Scientist: A phenylalanine sits on a helix near the start of our target, the multifunctional methyltransferase subunit Trm112 from Verticillium.

The target sequence is: MKILSLNFLTCAVKACKSSTASYPLHPKDAELVQDEIELNEQMLLNVLPRLDWTALRTNATELGFPELPAEAPTAEALQSDEKTLKDLHHLLMETQILEGKLVCGNCGHEYAIREGIANFLLPSHLV

The starting nanobody is: EVQLVESGGGLVQPGGSLRLSCAASGFSFSSNATIGWVRRAPGKGEELVAYILPKIGVTDYADSVKGRFTISADISKNTAYLQMNSLRVEDTAVYYCAKGRDSGSLTFDHWGQGTLVTVSS

Structure prediction before any mutation:
Amino acid sequence: MKILSLNFLTCAVKACKSSTASYPLHPKDAELVQDEIELNEQMLLNVLPRLDWTALRTNATELGFPELPAEAPTAEALQSDEKTLKDLHHLLMETQILEGKLVCGNCGHEYAIREGIANFLLPSHLV
Amino acid sequence: EVQLVESGGGLVQPGGSLRLSCAASGFSFSSNATIGWVRRAPGKGEELVAYILPKIGVTDYADSVKGRFTISADISKNTAYLQMNSLRVEDTAVYYCAKGRDSGSLTFDHWGQGTLVTVSS
């Protein structure tokens, strides 16, 4: 599972829809892999305004990355600073969770990650 | 009413390719929908194979299909696709298209009828 995908995932439990603690989900016991992916500057520029940067900083720290800057890079910085572009690409696209779990901060439900994808298939009474 | 209609399943030899389609109605792919492909092999549980958030182009894959399968979406046709290459016998399953309940959710609340993929020599 790409770290980019984690930024767009919320707790699937029906009771958590109104809670701010249901986002972001928190990785636990995560096994990370680095997959080489061709850099696509335009894709990163398109996704940048849709990121929740505070949530990304939280998750990156939890995964053992150096502390991200307090503010997201500007589109201009991505276009003009090769290191900023490459570092964001490496975090979002090339860093993947192979095994582990995602934990809801509101209800504590644990979503298993197996073979690189999170399992959000819940019993019907929780949905 | 939300509906999902899968097509493109069939019998193929190992190493072959198939392209599955999922035609959606009752919601728009421009609306932060999540679309997943879930498969059920005989005697096994459900496996989420791939998903896409069509509005923003975010995709992810189970490790067992990475590099072989590609999920895509055509927003103008409200249709998702699963391109399956280098098929193996263990890819034999009924493949379901599913819609996430909420924006960014992988809790699926609407499912298609399924399309059978058989990989056999």
């Amino acid at each position: 599972m790409k770290i980019l995908s984690l930024n767009f995932l919320t707790c699937a439990v029906k009771a958590c829809k109104s809670s701010t603690a249901s986002y972001p989900l928190h990785p636990k016991d995560a096994e990370l892999v680095q997959d080489e992916i061709e850099l696509n500057e335009q894709m990163l520029l398109n996704v940048l305004p849709r990121l929740d940067w505070t949530a990304l900083r939280t998750n990156a720290t939890e995964l053992g990355f150096p502390e991200l800057p307090a503010e997201a890079p500007t589109a201009e910085a991505l276009q003009s600073d090769e290191k900023t572009l490459k570092d964001l690409h490496h975090l979002l696209m090339e860093t993947q969770i192979l095994e582990g779990k995602l934990v809801c901060g509101n209800c504590g439900h644990e979503y298993a990650i197996r073979e690189g994808i999170a399992n959000f298939l819940l019993p019907s009474h929780l949905v | 009413e939300v509906q999902l209609v899968e097509s493109g399943g069939g019998l193929v030899q190992p190493g072959g390719s198939l392209r599955l389609s999922c035609a959606a109605s009752g919601f728009s792919f421009s609306s932060n929908a999540t679309i997943g492909w879930v498969r059920r092999a005989p005697g096994k549980g459900e496996e989420l194979v791939a998903y896409i958030l069509p509005k923003i182009g975010v995709t992810d894959y189970a490790d067992s299909v990475k590099g072989r399968f590609t999920i895509s979406a055509d927003i103008s046709k409200n249709t998702a696709y699963l391109q399956m290459n280098s098929l193996r016998v263990e890819d034999t399953a009924v493949y379901y298209c599913a819609k996430g309940r909420d924006s960014g959710s992988l809790t699926f609340d609407h499912w298609g009828q399924g399309t059978l993929v058989t990989v056999s020599s």

How do they meet?

Colleague: Numbering each chain sequentially, without an antibody scheme, that residue is Phe8. The binder's CDR2 lies against its helix, CDR3 reaches target Leu9, Ala12, Lys17 and Phe120, and the framework meets target Glu115 and Ile117. All the structures and outcomes we discuss are computed predictions, plausible but untested by experiment.

Scientist: The first step is L53F in CDR2, where the leucine rests on target Phe8. What happens?

Colleague: It ranks far higher and becomes the parent sequence, the base for further swaps. Phe53 still meets Phe8, probably with a broader ring-to-ring fit. Binder Gly104 also gains a backbone hydrogen bond with target Thr10, while binder Thr107 leaves target Ala12.

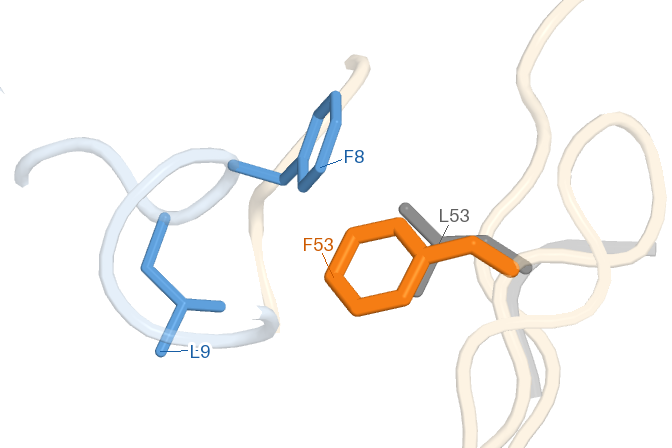
L53F beside target Phe8 and Leu9, with the old side chain gray, the new one orange and target residues blue. Throughout, dashed lines are the polar contacts of just the one model drawn; the text follows the consensus of the predictions, so the two can differ.

Scientist: Binder Thr59 hydrogen-bonds to target Lys2 through its backbone. What about T59E?

Colleague: The ranking hardly moves, so threonine stays. Glutamate makes the same bond, which presumably depends little on the side chain.

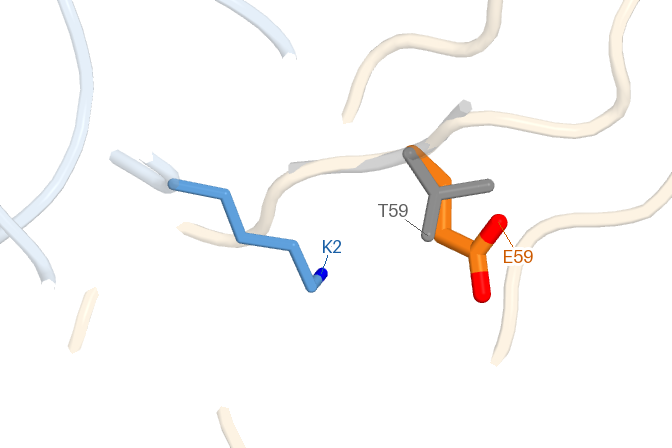
T59E with target Lys2.

Scientist: In CDR3, Arg101 bonds to the backbone of target Ala12 and sits near the similarly positive Lys17. How does R101K fare?

Colleague: About level, and the parent sequence is unchanged. Lysine holds no stable contact, while binder Phe108 picks up target Leu121. The arginine's hydrogen bond therefore seems dispensable.

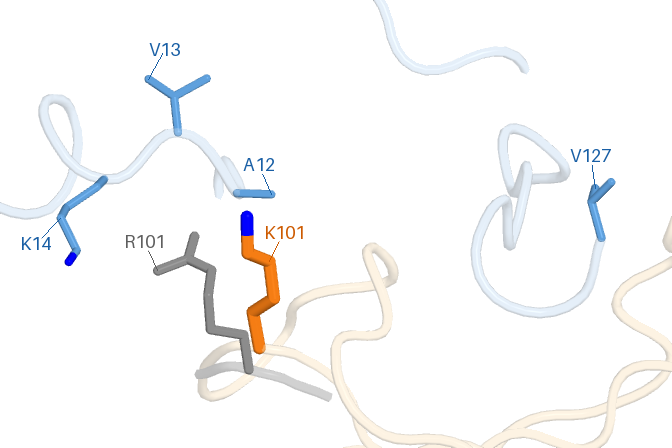
R101K with target Ala12, Val13, Lys14 and Val127.

Scientist: And G104S, at the CDR3 glycine whose backbone pairs with target Thr10?

Colleague: It ranks lower. The backbone bond survives, but binder Asp102 stops packing against target Lys17. Serine may cost the loop some of glycine's freedom without offering useful surface in return.

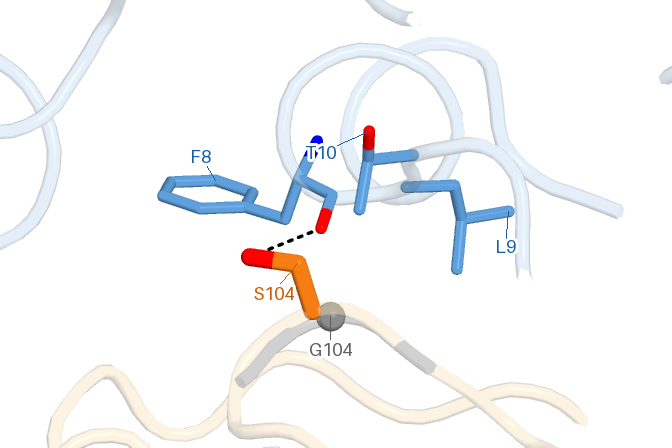
G104S with target Phe8, Leu9 and Thr10.

Scientist: Val58 in CDR2 lies against target Leu4 and Ser5. What does V58Y do?

Colleague: The modelled interface deteriorates. Tyrosine touches target Leu4, Met43 and Met93, but the binder shifts. Despite new contacts elsewhere, its Leu48 and Tyr51 come off target Ile117. The ring is probably too large for the space valine fills.

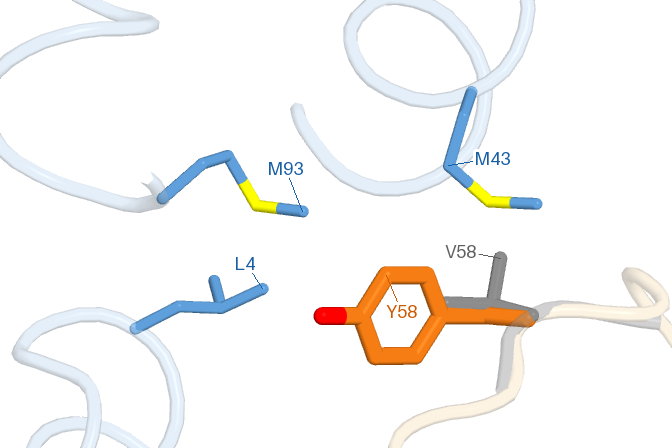
V58Y with target Leu4, Met43 and Met93, the old binder overlaid on the new pose.

Scientist: Ser105 in CDR3 only grazes target Ala12. What comes of S105R?

Colleague: It underperforms badly in silico. Arginine lies along target Thr10, Ala12 and Lys17 and bonds to the backbones of Cys11 and Ala12. However, binder Arg101 loses its bond to Ala12, and binder Asp102 its packing with Lys17. The long side chain seems to win its contacts by displacing its neighbours.

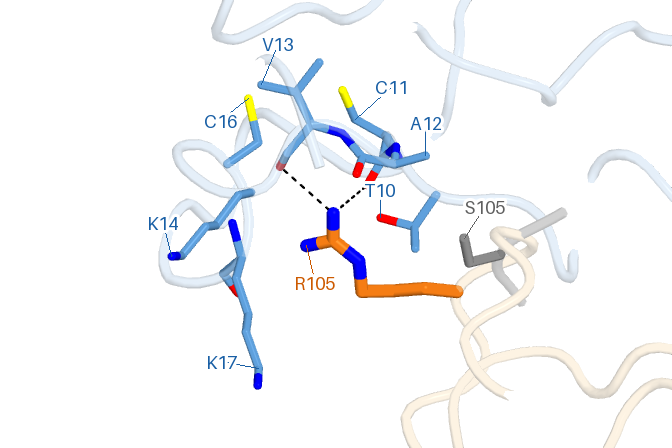
S105R with target Thr10, Cys11, Ala12 and Lys17 among the surrounding residues.

Scientist: What about S105G, which removes that serine's side chain?

Colleague: That ranks lower, so serine remains. Glycine just brushes target Phe8 and Thr10. Binder Asp102 loses its salt bridge to target Lys17, and binder Gly104 its bond to Thr10, although some packing appears elsewhere. Serine may help shape the loop while being small enough to fit.

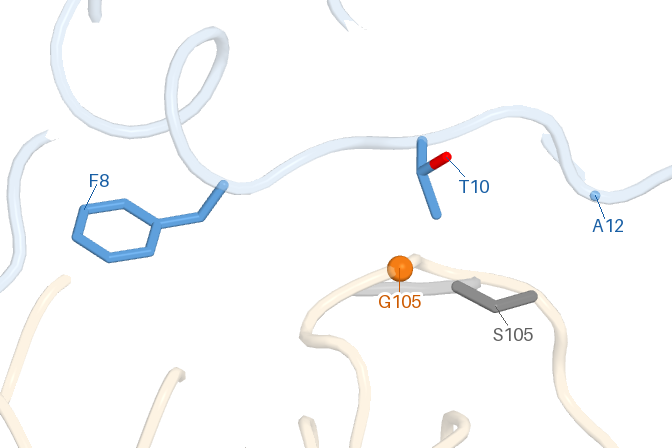
S105G with target Phe8, Thr10 and Ala12.

Scientist: Next door, binder Leu106 nestles against target Leu9 and Phe120. How does L106D do?

Colleague: It ranks far lower, and the binder can't be placed reliably, so there are no new contacts to interpret. A likely cause is the cost of stripping water from a charged group to set it on a hydrophobic patch.

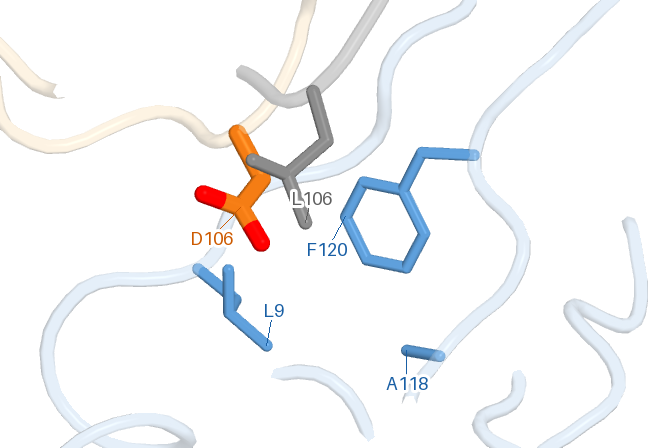
L106D with target Leu9, Ala118 and Phe120.

Scientist: Back in CDR2, Phe53 contacts target Phe8. What does F53I give?

Colleague: The modelled interface deteriorates sharply. Isoleucine still touches Phe8, but the bond from binder Gly104 to target Thr10 disappears, as does the contact of binder Ala62 with target Ile117. With both leucine and isoleucine well behind phenylalanine, the ring's size or flatness seems to matter beyond hydrophobicity.

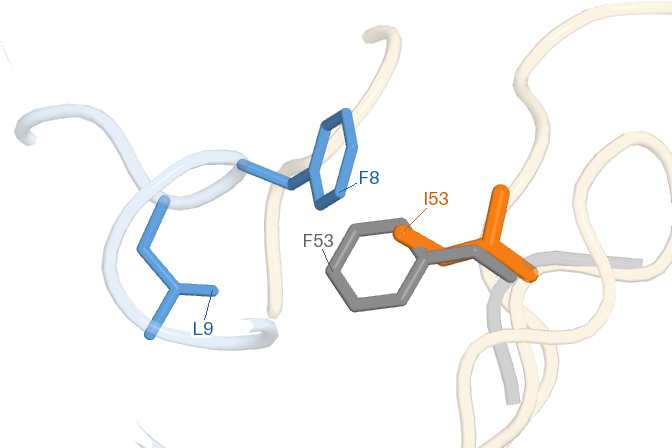
F53I with target Phe8 and Leu9.

Scientist: Phe108 in CDR3 has no lasting contact with the target. And F108Y?

Colleague: It outperforms the parent sequence in silico and is carried forward with L53F. Tyr108 settles against target Phe120, and binder Lys55 is no longer close to the positive target Arg50. The added hydroxyl shows no hydrogen bond to the target, so it may act by repositioning the ring.

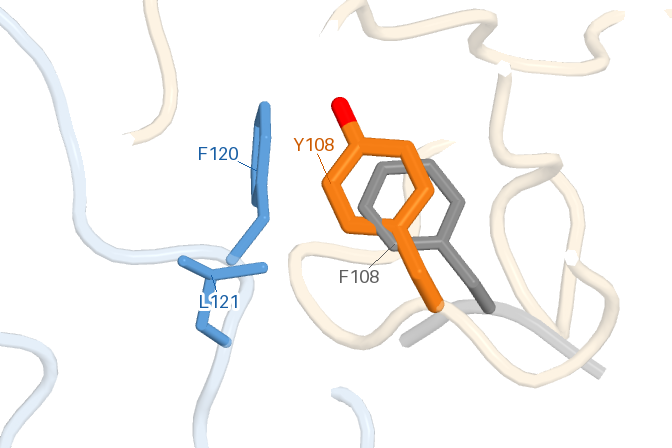
F108Y with target Phe120 and Leu121.

Scientist: Binder Gly104 still has its backbone bond with target Thr10. How does G104A compare?

Colleague: Lower in the ranking, so it is dropped. Alanine keeps the bond and reaches target Phe8, but binder Phe53 loses target Leu9. A methyl group may add too little to pay for disturbing the loop.

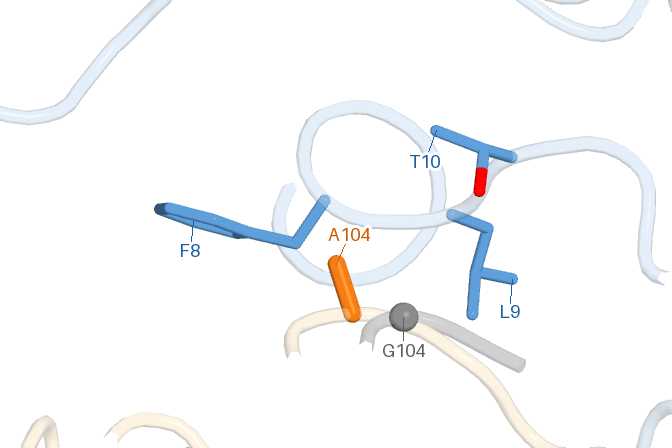
G104A with target Phe8, Leu9 and Thr10.

Scientist: And G104F, at the same glycine?

Colleague: The modelled interface improves greatly, and this swap joins the parent sequence. Phe104 lies against target Phe8 and gives up the Thr10 bond. Binder Phe53 comes off target Phe8 and Leu9, while binder Asp63 gains target Leu98 and binder Leu106 gains target Ala118. A full ring probably buries enough surface to repay the loss of glycine, where serine and alanine do not.

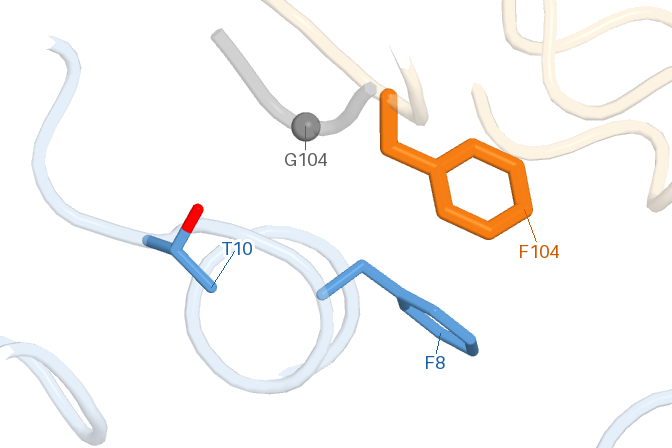
G104F with target Phe8 and Thr10.

Scientist: Binder Arg101 remains bonded to target Ala12, near Lys17. What is the result of R101Y?

Colleague: It ranks far below the new parent sequence. Tyrosine only skims target Val127, and binder Asp63 loses target Leu98. Since lysine is tolerated without the Ala12 bond, the trouble may be the rigid ring or the missing positive charge.

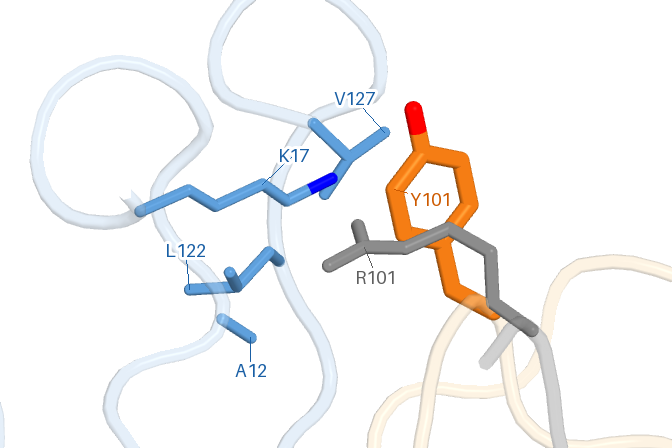
R101Y with target Ala12, Lys17, Leu122 and Val127.

Scientist: Tyr51 in CDR2 leans on target Ile117. What follows from Y51L?

Colleague: A large deterioration of the modelled interface. Leucine finds no steady partner, and the pose moves. Binder Phe53 regains target Phe8, but binder Val58 and Leu106 lose target Ser5 and Ala118, respectively. Tyrosine's longer reach probably helps seat the binder.

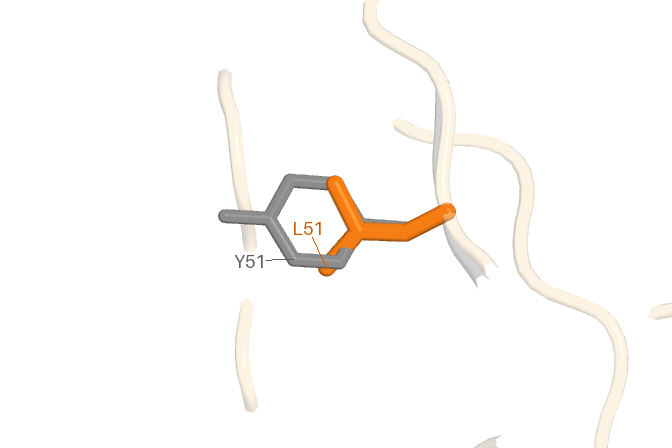
Y51L, with the old binder overlaid on the new pose and no target residue near enough to draw.

Scientist: Gly57 in CDR2 is just within reach of target Met43. Does G57H change anything?

Colleague: The two rank about equally, and glycine stays. Histidine also makes only glancing contact with Met43, suggesting a position at the rim with room to spare.

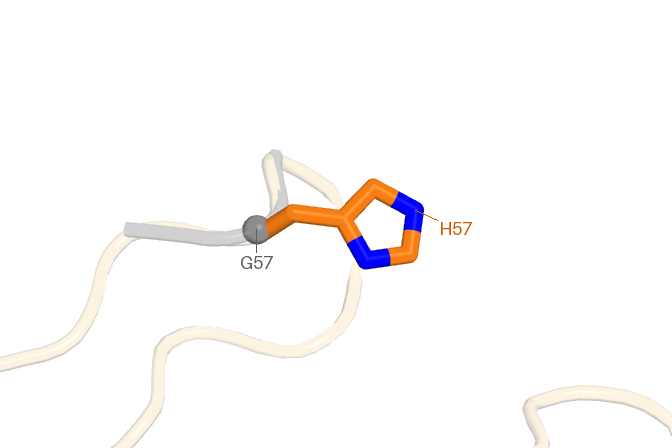
G57H, with no target residue near enough to draw.

Scientist: Asp102 in CDR3 forms a salt bridge with target Lys17. How about D102F?

Colleague: It underperforms heavily in silico, and no dependable pose emerges. Phenylalanine cannot pair with lysine's charge, so losing the bridge is a plausible cause, though the added bulk could contribute.

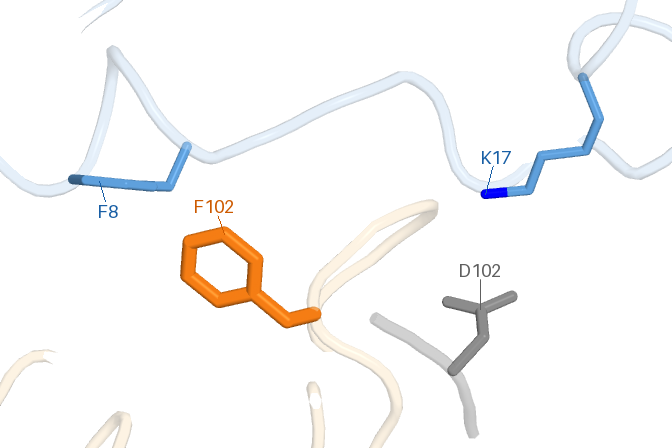
D102F with target Phe8 and Lys17, the variant overlaid on the earlier design's pose.

Scientist: Lys55 in CDR2 is again near target Arg50, positive beside positive. What does K55S do?

Colleague: It is essentially a tie, so the swap isn't kept. Serine scarcely meets Arg50, which gains a hydrogen bond with binder Asn32. Any repulsion from the lysine seems mild, perhaps because water screens it.

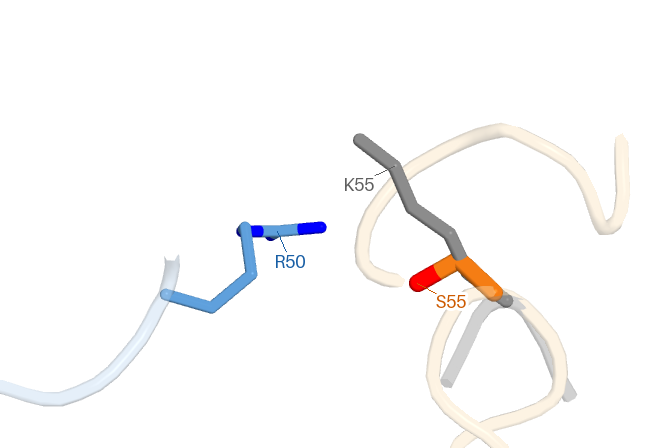
K55S with target Arg50.

Scientist: And R101F, replacing the binder arginine that bonds to target Ala12?

Colleague: It ranks far lower, with the binder's placement too uncertain to read. Both aromatic swaps here fare poorly while lysine holds level, which suggests a preference for a flexible, positive side chain. The contacts alone don't explain why, given target Lys17 nearby.

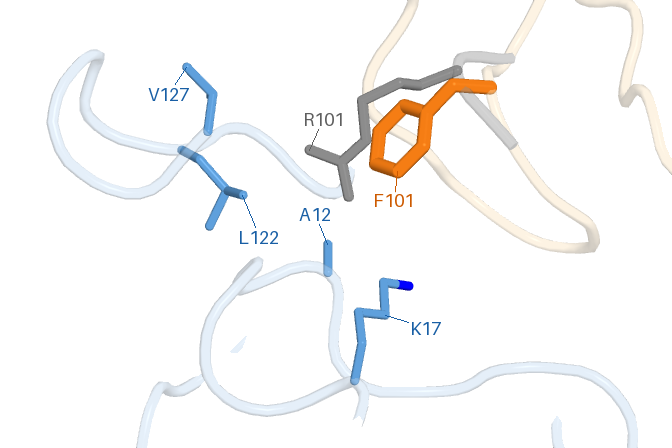
R101F with target Ala12, Lys17, Leu122 and Val127, the variant overlaid on the earlier design's pose.

Scientist: Which design comes out on top?

Colleague: L53F+G104F+F108Y, which ranks far higher than the start and has a confidently predicted interface.

Its sequence is: EVQLVESGGGLVQPGGSLRLSCAASGFSFSSNATIGWVRRAPGKGEELVAYIFPKIGVTDYADSVKGRFTISADISKNTAYLQMNSLRVEDTAVYYCAKGRDSFSLTYDHWGQGTLVTVSS

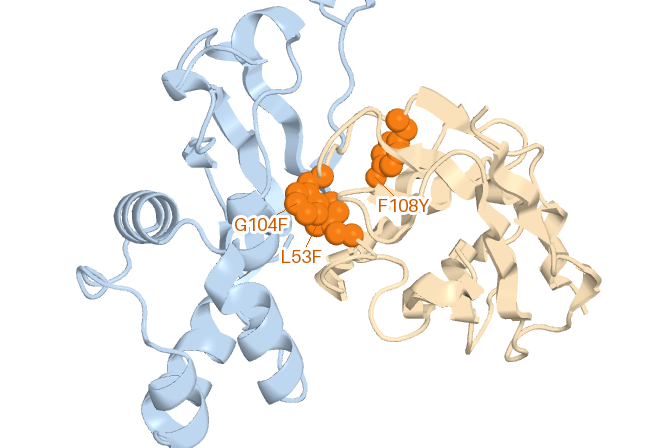
The whole final complex, with the target pale blue, the binder pale orange and side chains that differ from the start as orange spheres.

Scientist: So what does this target want from a binder?

Colleague: The predictions favor aromatic rings around its phenylalanines: binder Phe104 on target Phe8, and Tyr108, which meets target Phe120 when introduced. They also favor phenylalanine over leucine or isoleucine at binder position 53, though that comparison precedes G104F. Neither Phe53 nor Tyr108 keeps a steady target contact in the final model, so their roles there may be indirect.

They also favor keeping the binder's hydrophobic Leu106 on target Leu9 and Phe120, its Tyr51 on target Ile117, its compact Val58 on target Leu4 and Ser5, and its acidic Asp102 opposite target Lys17. Binder position 101 suits arginine or lysine, and 105 suits serine. Binder Asp60, Asp63 and Lys66 add polar contacts that no step tests.

In the binder, they disfavor aspartate at 106, rings at 58, 101 or 102, leucine at 51, serine or alanine at 104, and arginine or glycine at 105. The swaps at 55, 57 and 59 make little difference.